Tuning a minibinder against a nucleotidyltransferase domain

The target is a polymerase beta nucleotidyltransferase domain-containing protein, and the sequence here may cover just one domain.

Target: MGEGQNKEILKKIISFKKKIKNKYSIERMILFGSAARTNFQDFNDIDLIIVTRKKHKRLKFLPKLYHEWHIKQKINFPVDFISFDSEAFEKLIGEVSIASQALKEGIEI

Starting minibinder, 67 residues: MSEKEKKIIETISVLIMSYVDKGEDKKAEVLLNALRKAGKKPYGFAYYVRDIAKENGIDLDKELKKF

The site centres on a helical stretch of the target from Arg58 to Ile71, where nonpolar Leu59, Leu62 and Pro63 lie alongside Tyr66, two histidines and several basic residues. The target's Asp45, Pro78 and Asp80 complete it. The binder meets this surface with two helices and a loop.

All structures and binding effects here are predictions from modelled interfaces, not measurements. Each variant is built on the current lead, initially the starting design, and compared with it.

1. Q: What happens with arginine in place of Lys6 and phenylalanine in place of Leu35? In the binder's first helix, Lys6 touches target Ile71 near the like-charged Lys74; in the second, Leu35 rests on target Tyr66. A: The variant ranks worse, with no reliable binding pose. Arginine keeps the positive charge and phenylalanine adds bulk, but their effects cannot be separated.

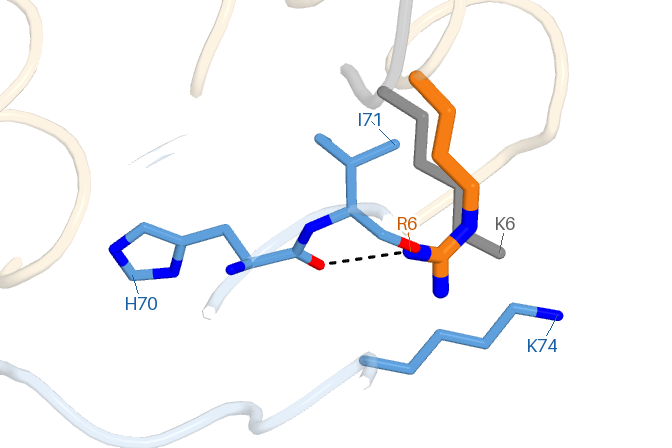
Arginine (orange) in place of Lys6 (gray), with target His70, Ile71 and Lys74 (blue). Dashes in these pictures mark polar contacts in a single prediction; the text counts only contacts that most of the models share.

2. Q: How about methionine in place of Ile9 and histidine in place of Arg36? The binder's Ile9, in the first helix, contacts target Ile71, while Arg36, in the second, lies against target Tyr66 and Asp80. A: Predicted affinity falls. The binder's placement becomes uncertain. Histidine's shorter reach or methionine's flexibility could be responsible.

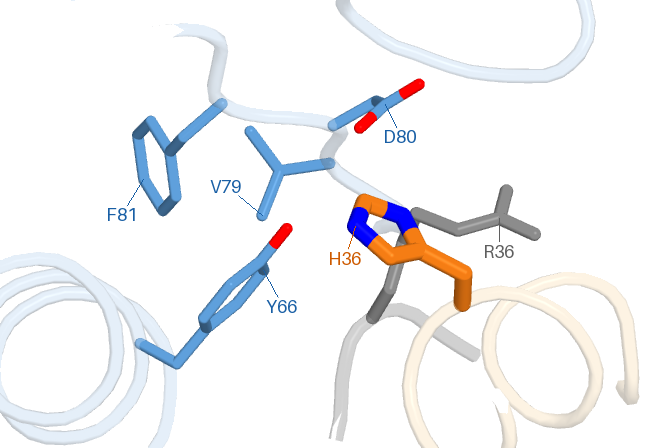
Histidine in place of Arg36, overlaid on the earlier pose beside target Tyr66, Val79, Asp80 and Phe81.

3. Q: What does tryptophan in place of Glu10 do? This first-helix glutamate sits against target His67. A: It ranks worse, and no dependable pose emerges. A large aromatic ring may fit poorly where a smaller, polar side chain meets the histidine.

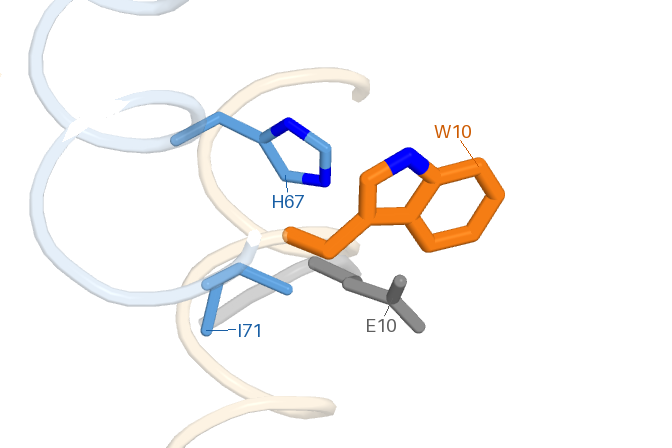
Tryptophan in place of Glu10, with target His67 and Ile71.

4. Q: What follows from isoleucine in place of Val20, a first-helix residue nestled among target Lys57, Leu59 and Lys60? A: Predicted affinity falls. The complex is too uncertain to show new contacts, but sensitivity to a single added carbon suggests that space here is tight.

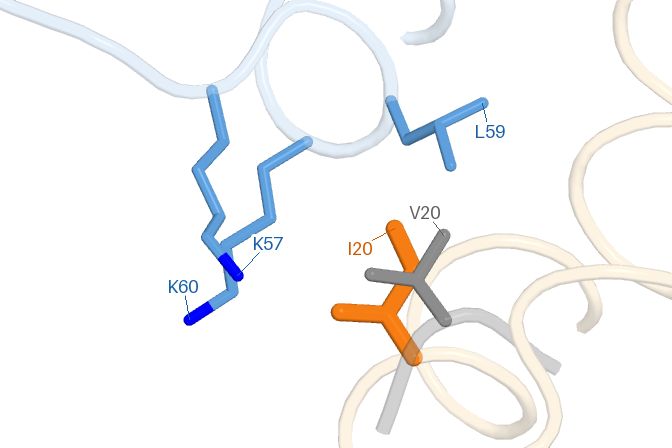
Isoleucine in place of Val20, with target Lys57, Leu59 and Lys60.

5. Q: How does valine in place of Lys40 fare? From the binder's loop, this lysine forms a salt bridge with target Asp45 and leans on Pro78. A: The variant ranks worse and cannot be placed with confidence. Valine is short and uncharged, so losing the salt bridge is a plausible cause.

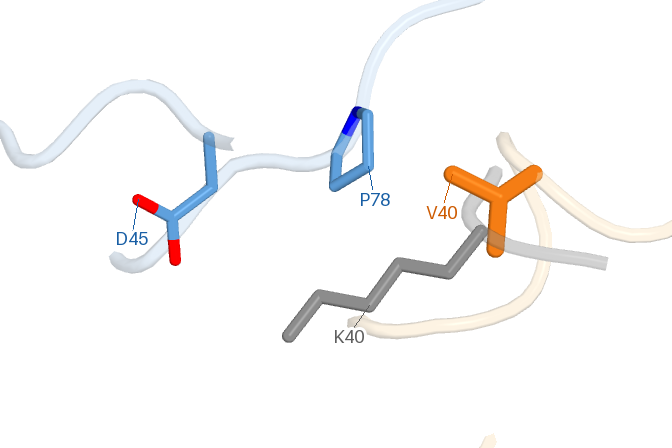
Valine in place of Lys40, with target Asp45 and Pro78.

6. Q: What about threonine in place of Ile16 with lysine in place of Arg36? The first helix's Ile16 covers target Pro63, and Arg36 meets target Tyr66 and Asp80. A: Predicted affinity falls, leaving the pose unresolved. Threonine offers less nonpolar surface, while lysine keeps arginine's charge without its flat guanidinium group. Either could matter.

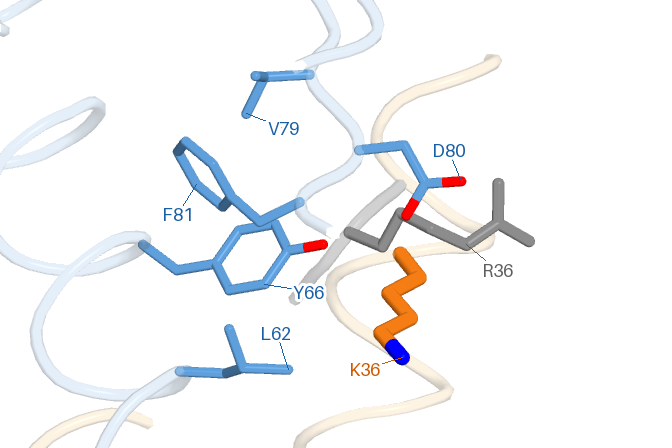
Lysine in place of Arg36, with nearby target residues including Tyr66 and Asp80.

7. Q: What comes of isoleucine in place of Val14, a first-helix residue with no lasting target contact? A: The ranking is about the same, so the current lead stays. Isoleucine makes no steady contact either, which probably explains why the extra carbon matters so little.

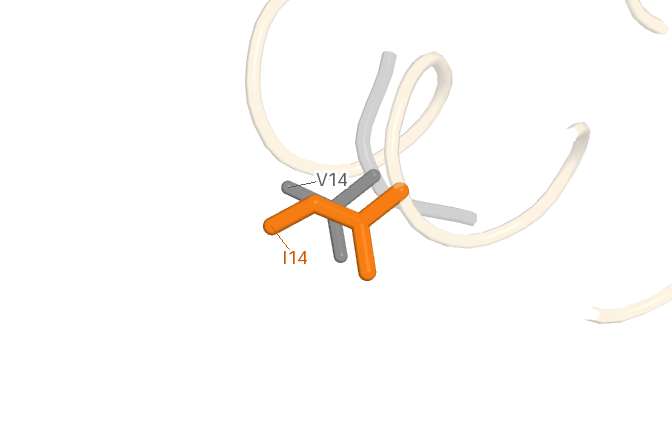
Isoleucine in place of Val14, with no target residue close enough to draw.

8. Q: What if isoleucine in place of Val20 is paired with lysine in place of Leu32? Val20 touches target Lys57, Leu59 and Lys60, and the second helix's Leu32 sits on target Leu62, Pro63 and Tyr66. A: The pair ranks worse, without a trustworthy pose. Putting a charge on that nonpolar patch is probably costly, but the Val20 mutation already ranks worse alone, so lysine's share is unknown.

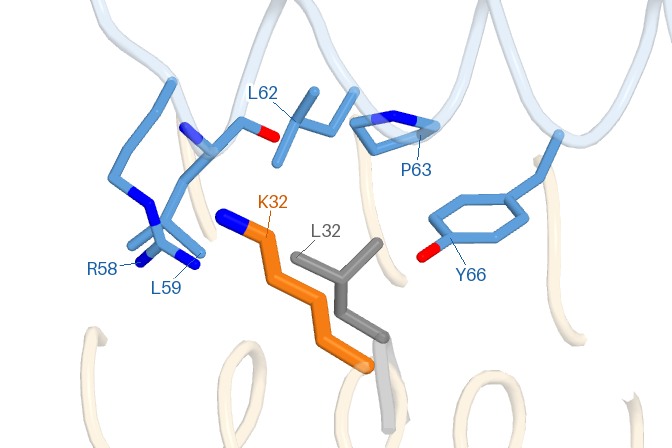
Lysine in place of Leu32, overlaid on the earlier pose near target Leu62, Pro63 and Tyr66.

9. Q: What is the effect of tryptophan in place of Arg36, the binder's contact with target Tyr66 and Asp80? A: Predicted affinity falls, and the binding arrangement is unclear. This variant isolates position 36, suggesting that a bulky, neutral ring cannot stand in for a flexible, positive side chain beside the aspartate.

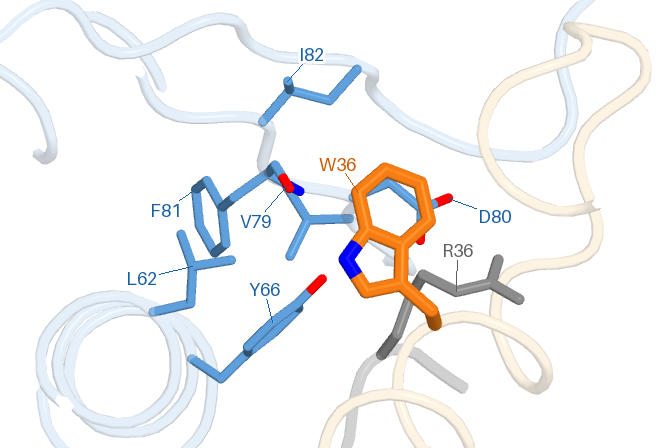
Tryptophan in place of Arg36, with target residues including Tyr66, Asp80 and Phe81.

10. Q: How does the design respond to alanine in place of Ile9, which touches target Ile71? A: Predicted affinity holds about level, and the mutation is not kept. Alanine still reaches Ile71, while the binder's Met1 gains contact with that residue and its Lys6 loses it. This end of the interface seems able to adjust.

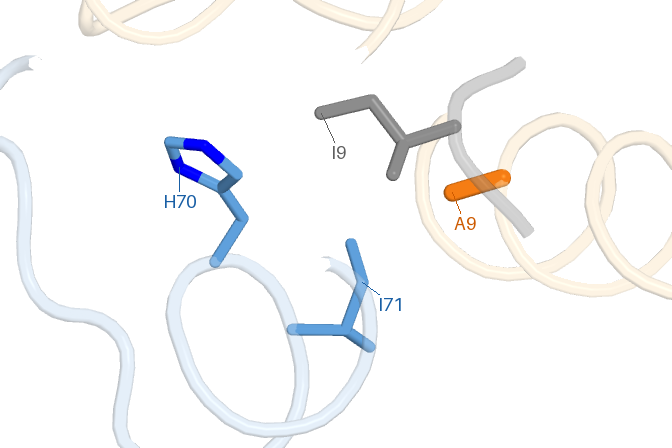
Alanine in place of Ile9, with target His70 and Ile71.

11. Q: And alanine in place of Lys6, which lies against target Ile71 and near target Lys74? A: The variant ranks about the same, leaving the current lead in place. Alanine only grazes Ile71. Relief of charge repulsion may offset the lost packing, or neither may matter much.

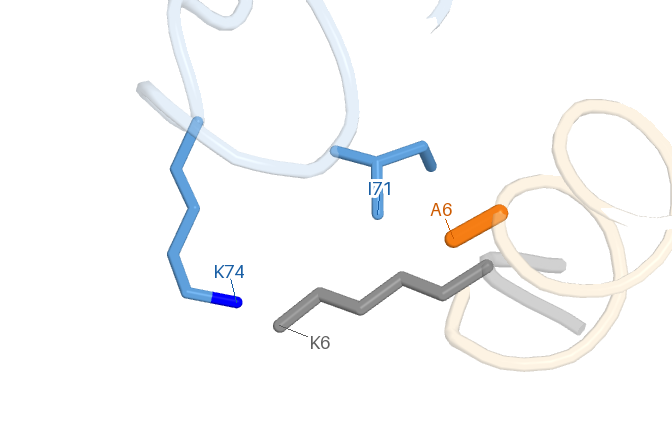
Alanine in place of Lys6, with target Ile71 and Lys74.

12. Q: What does threonine in place of Ile9 do at the contact with target Ile71? A: The ranking is essentially unchanged, and the mutation is set aside. Threonine keeps the contact, binder Lys6 loses its own with Ile71, and binder Ser13 now meets target Pro63. As with alanine, a large nonpolar side chain appears unnecessary here.

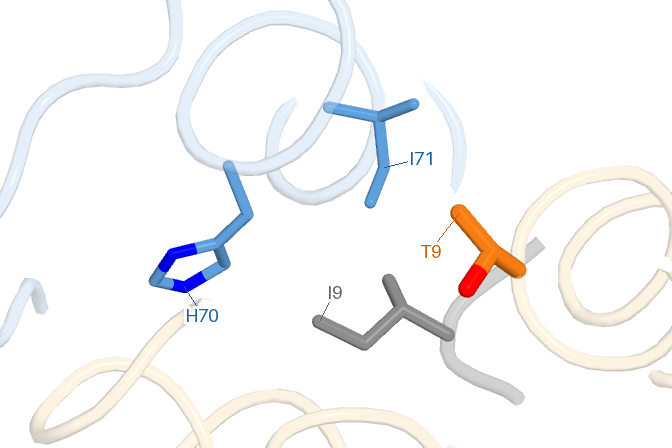
Threonine in place of Ile9, with target His70 and Ile71.

13. Q: What results from leucine in place of Glu10 and phenylalanine in place of Arg36? Glu10 contacts target His67, and Arg36 contacts target Tyr66 and Asp80. A: The variant ranks worse and yields no convincing pose. Both mutations trade charge for hydrophobic surface, echoing the tryptophan variants, though neither can be blamed individually.

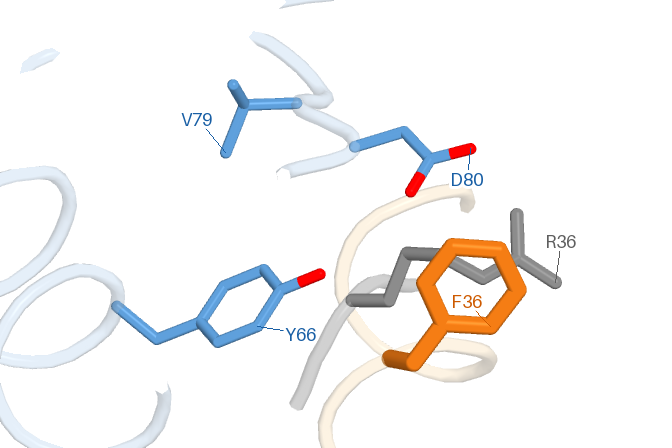
Phenylalanine in place of Arg36, with target Tyr66, Val79 and Asp80.

14. Q: How about leucine in place of Ile16 and isoleucine in place of Ala38? Ile16 rests on target Pro63, and Ala38, in the binder's loop, touches target His70. A: Predicted affinity rises sharply, and this variant becomes the current lead. Both positions keep their partners. Elsewhere, binder Glu10 gains a hydrogen bond to target His67, and binder Arg36 stops packing against target Asp80. Isoleucine may cover the His70 ring more fully than alanine, but this pair alone cannot assign the credit.

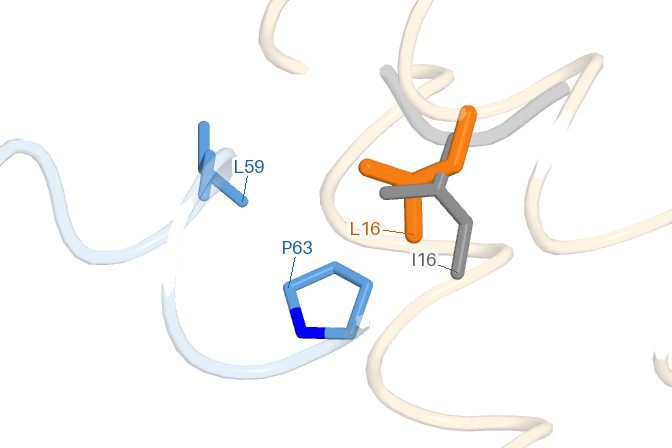
Leucine in place of Ile16, with target Leu59 and Pro63.

15. Q: What happens with methionine in place of Ile38, the loop residue now against target His70? A: It ranks far worse, so isoleucine stays. Methionine still touches His70, but binder Glu29 loses its salt bridge to target Arg58. A flexible, unbranched chain may seat the loop less firmly, although the local contacts do not explain so large a drop.

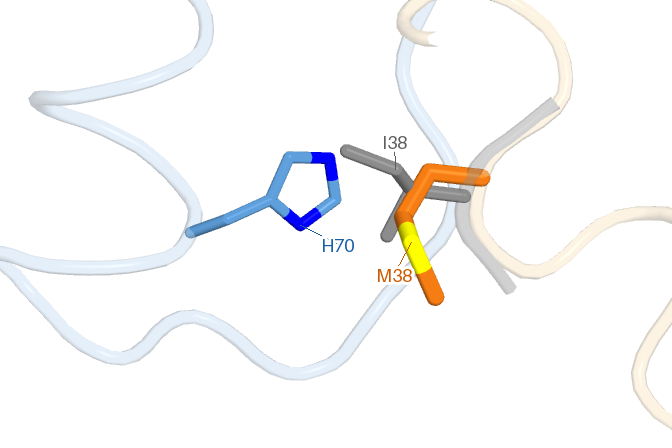
Methionine in place of Ile38, with target His70.

16. Q: What about isoleucine in place of Leu16, restoring the original residue against target Pro63? A: The variant ranks better and becomes the current lead. The Pro63 contact persists, binder Lys6 comes near the like-charged target Lys74, and binder Arg36 loses contact with target Tyr66. These shifts do not explain the gain; isoleucine's shape may simply suit the proline better.

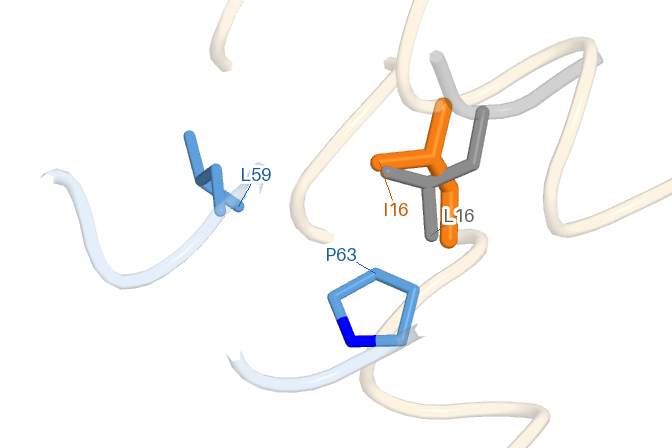
Isoleucine in place of Leu16, with target Leu59 and Pro63.

This last variant is the best overall, ranking far better than the start, with a confidently predicted interface. Its only difference from the start is isoleucine in place of Ala38, which isolates that mutation as the source of the net gain.

Final design: MSEKEKKIIETISVLIMSYVDKGEDKKAEVLLNALRKIGKKPYGFAYYVRDIAKENGIDLDKELKKF

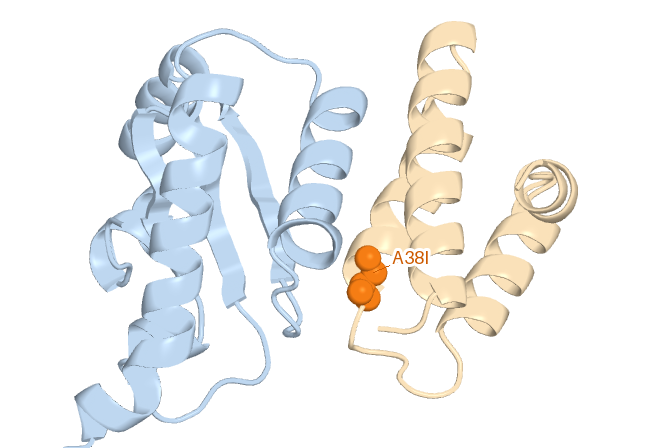
The final complex, with the target pale blue, the binder pale orange and isoleucine in place of Ala38 as orange spheres.

Against this target, the predictions favor a nonpolar centre, with binder Ile16, Met17, Val20, Leu32 and Leu35 covering the surface around target Leu59, Pro63 and Tyr66. Shape matters: isoleucine ranks above leucine at 16, and valine above isoleucine at 20. The clearest preference is for branched isoleucine at 38, against target His70, over either alanine or methionine.

Around that centre, they favor polar partners: binder Glu10 hydrogen-bonded to target His67, and binder Arg36 and Lys40 in salt bridges with target Asp80 and Asp45. The binder's Asp21, Asp25 and Glu29 also pair with target Lys60, Lys57 and Arg58, though no variant tests them.

Binder positions 6 and 9 tolerate smaller side chains, and 14 a slightly larger one. The predictions argue against hydrophobic replacements at 10, 36 and 40 and extra bulk at 20. Polar residues at 16 or 32 also look unpromising, although that evidence comes only from paired mutations.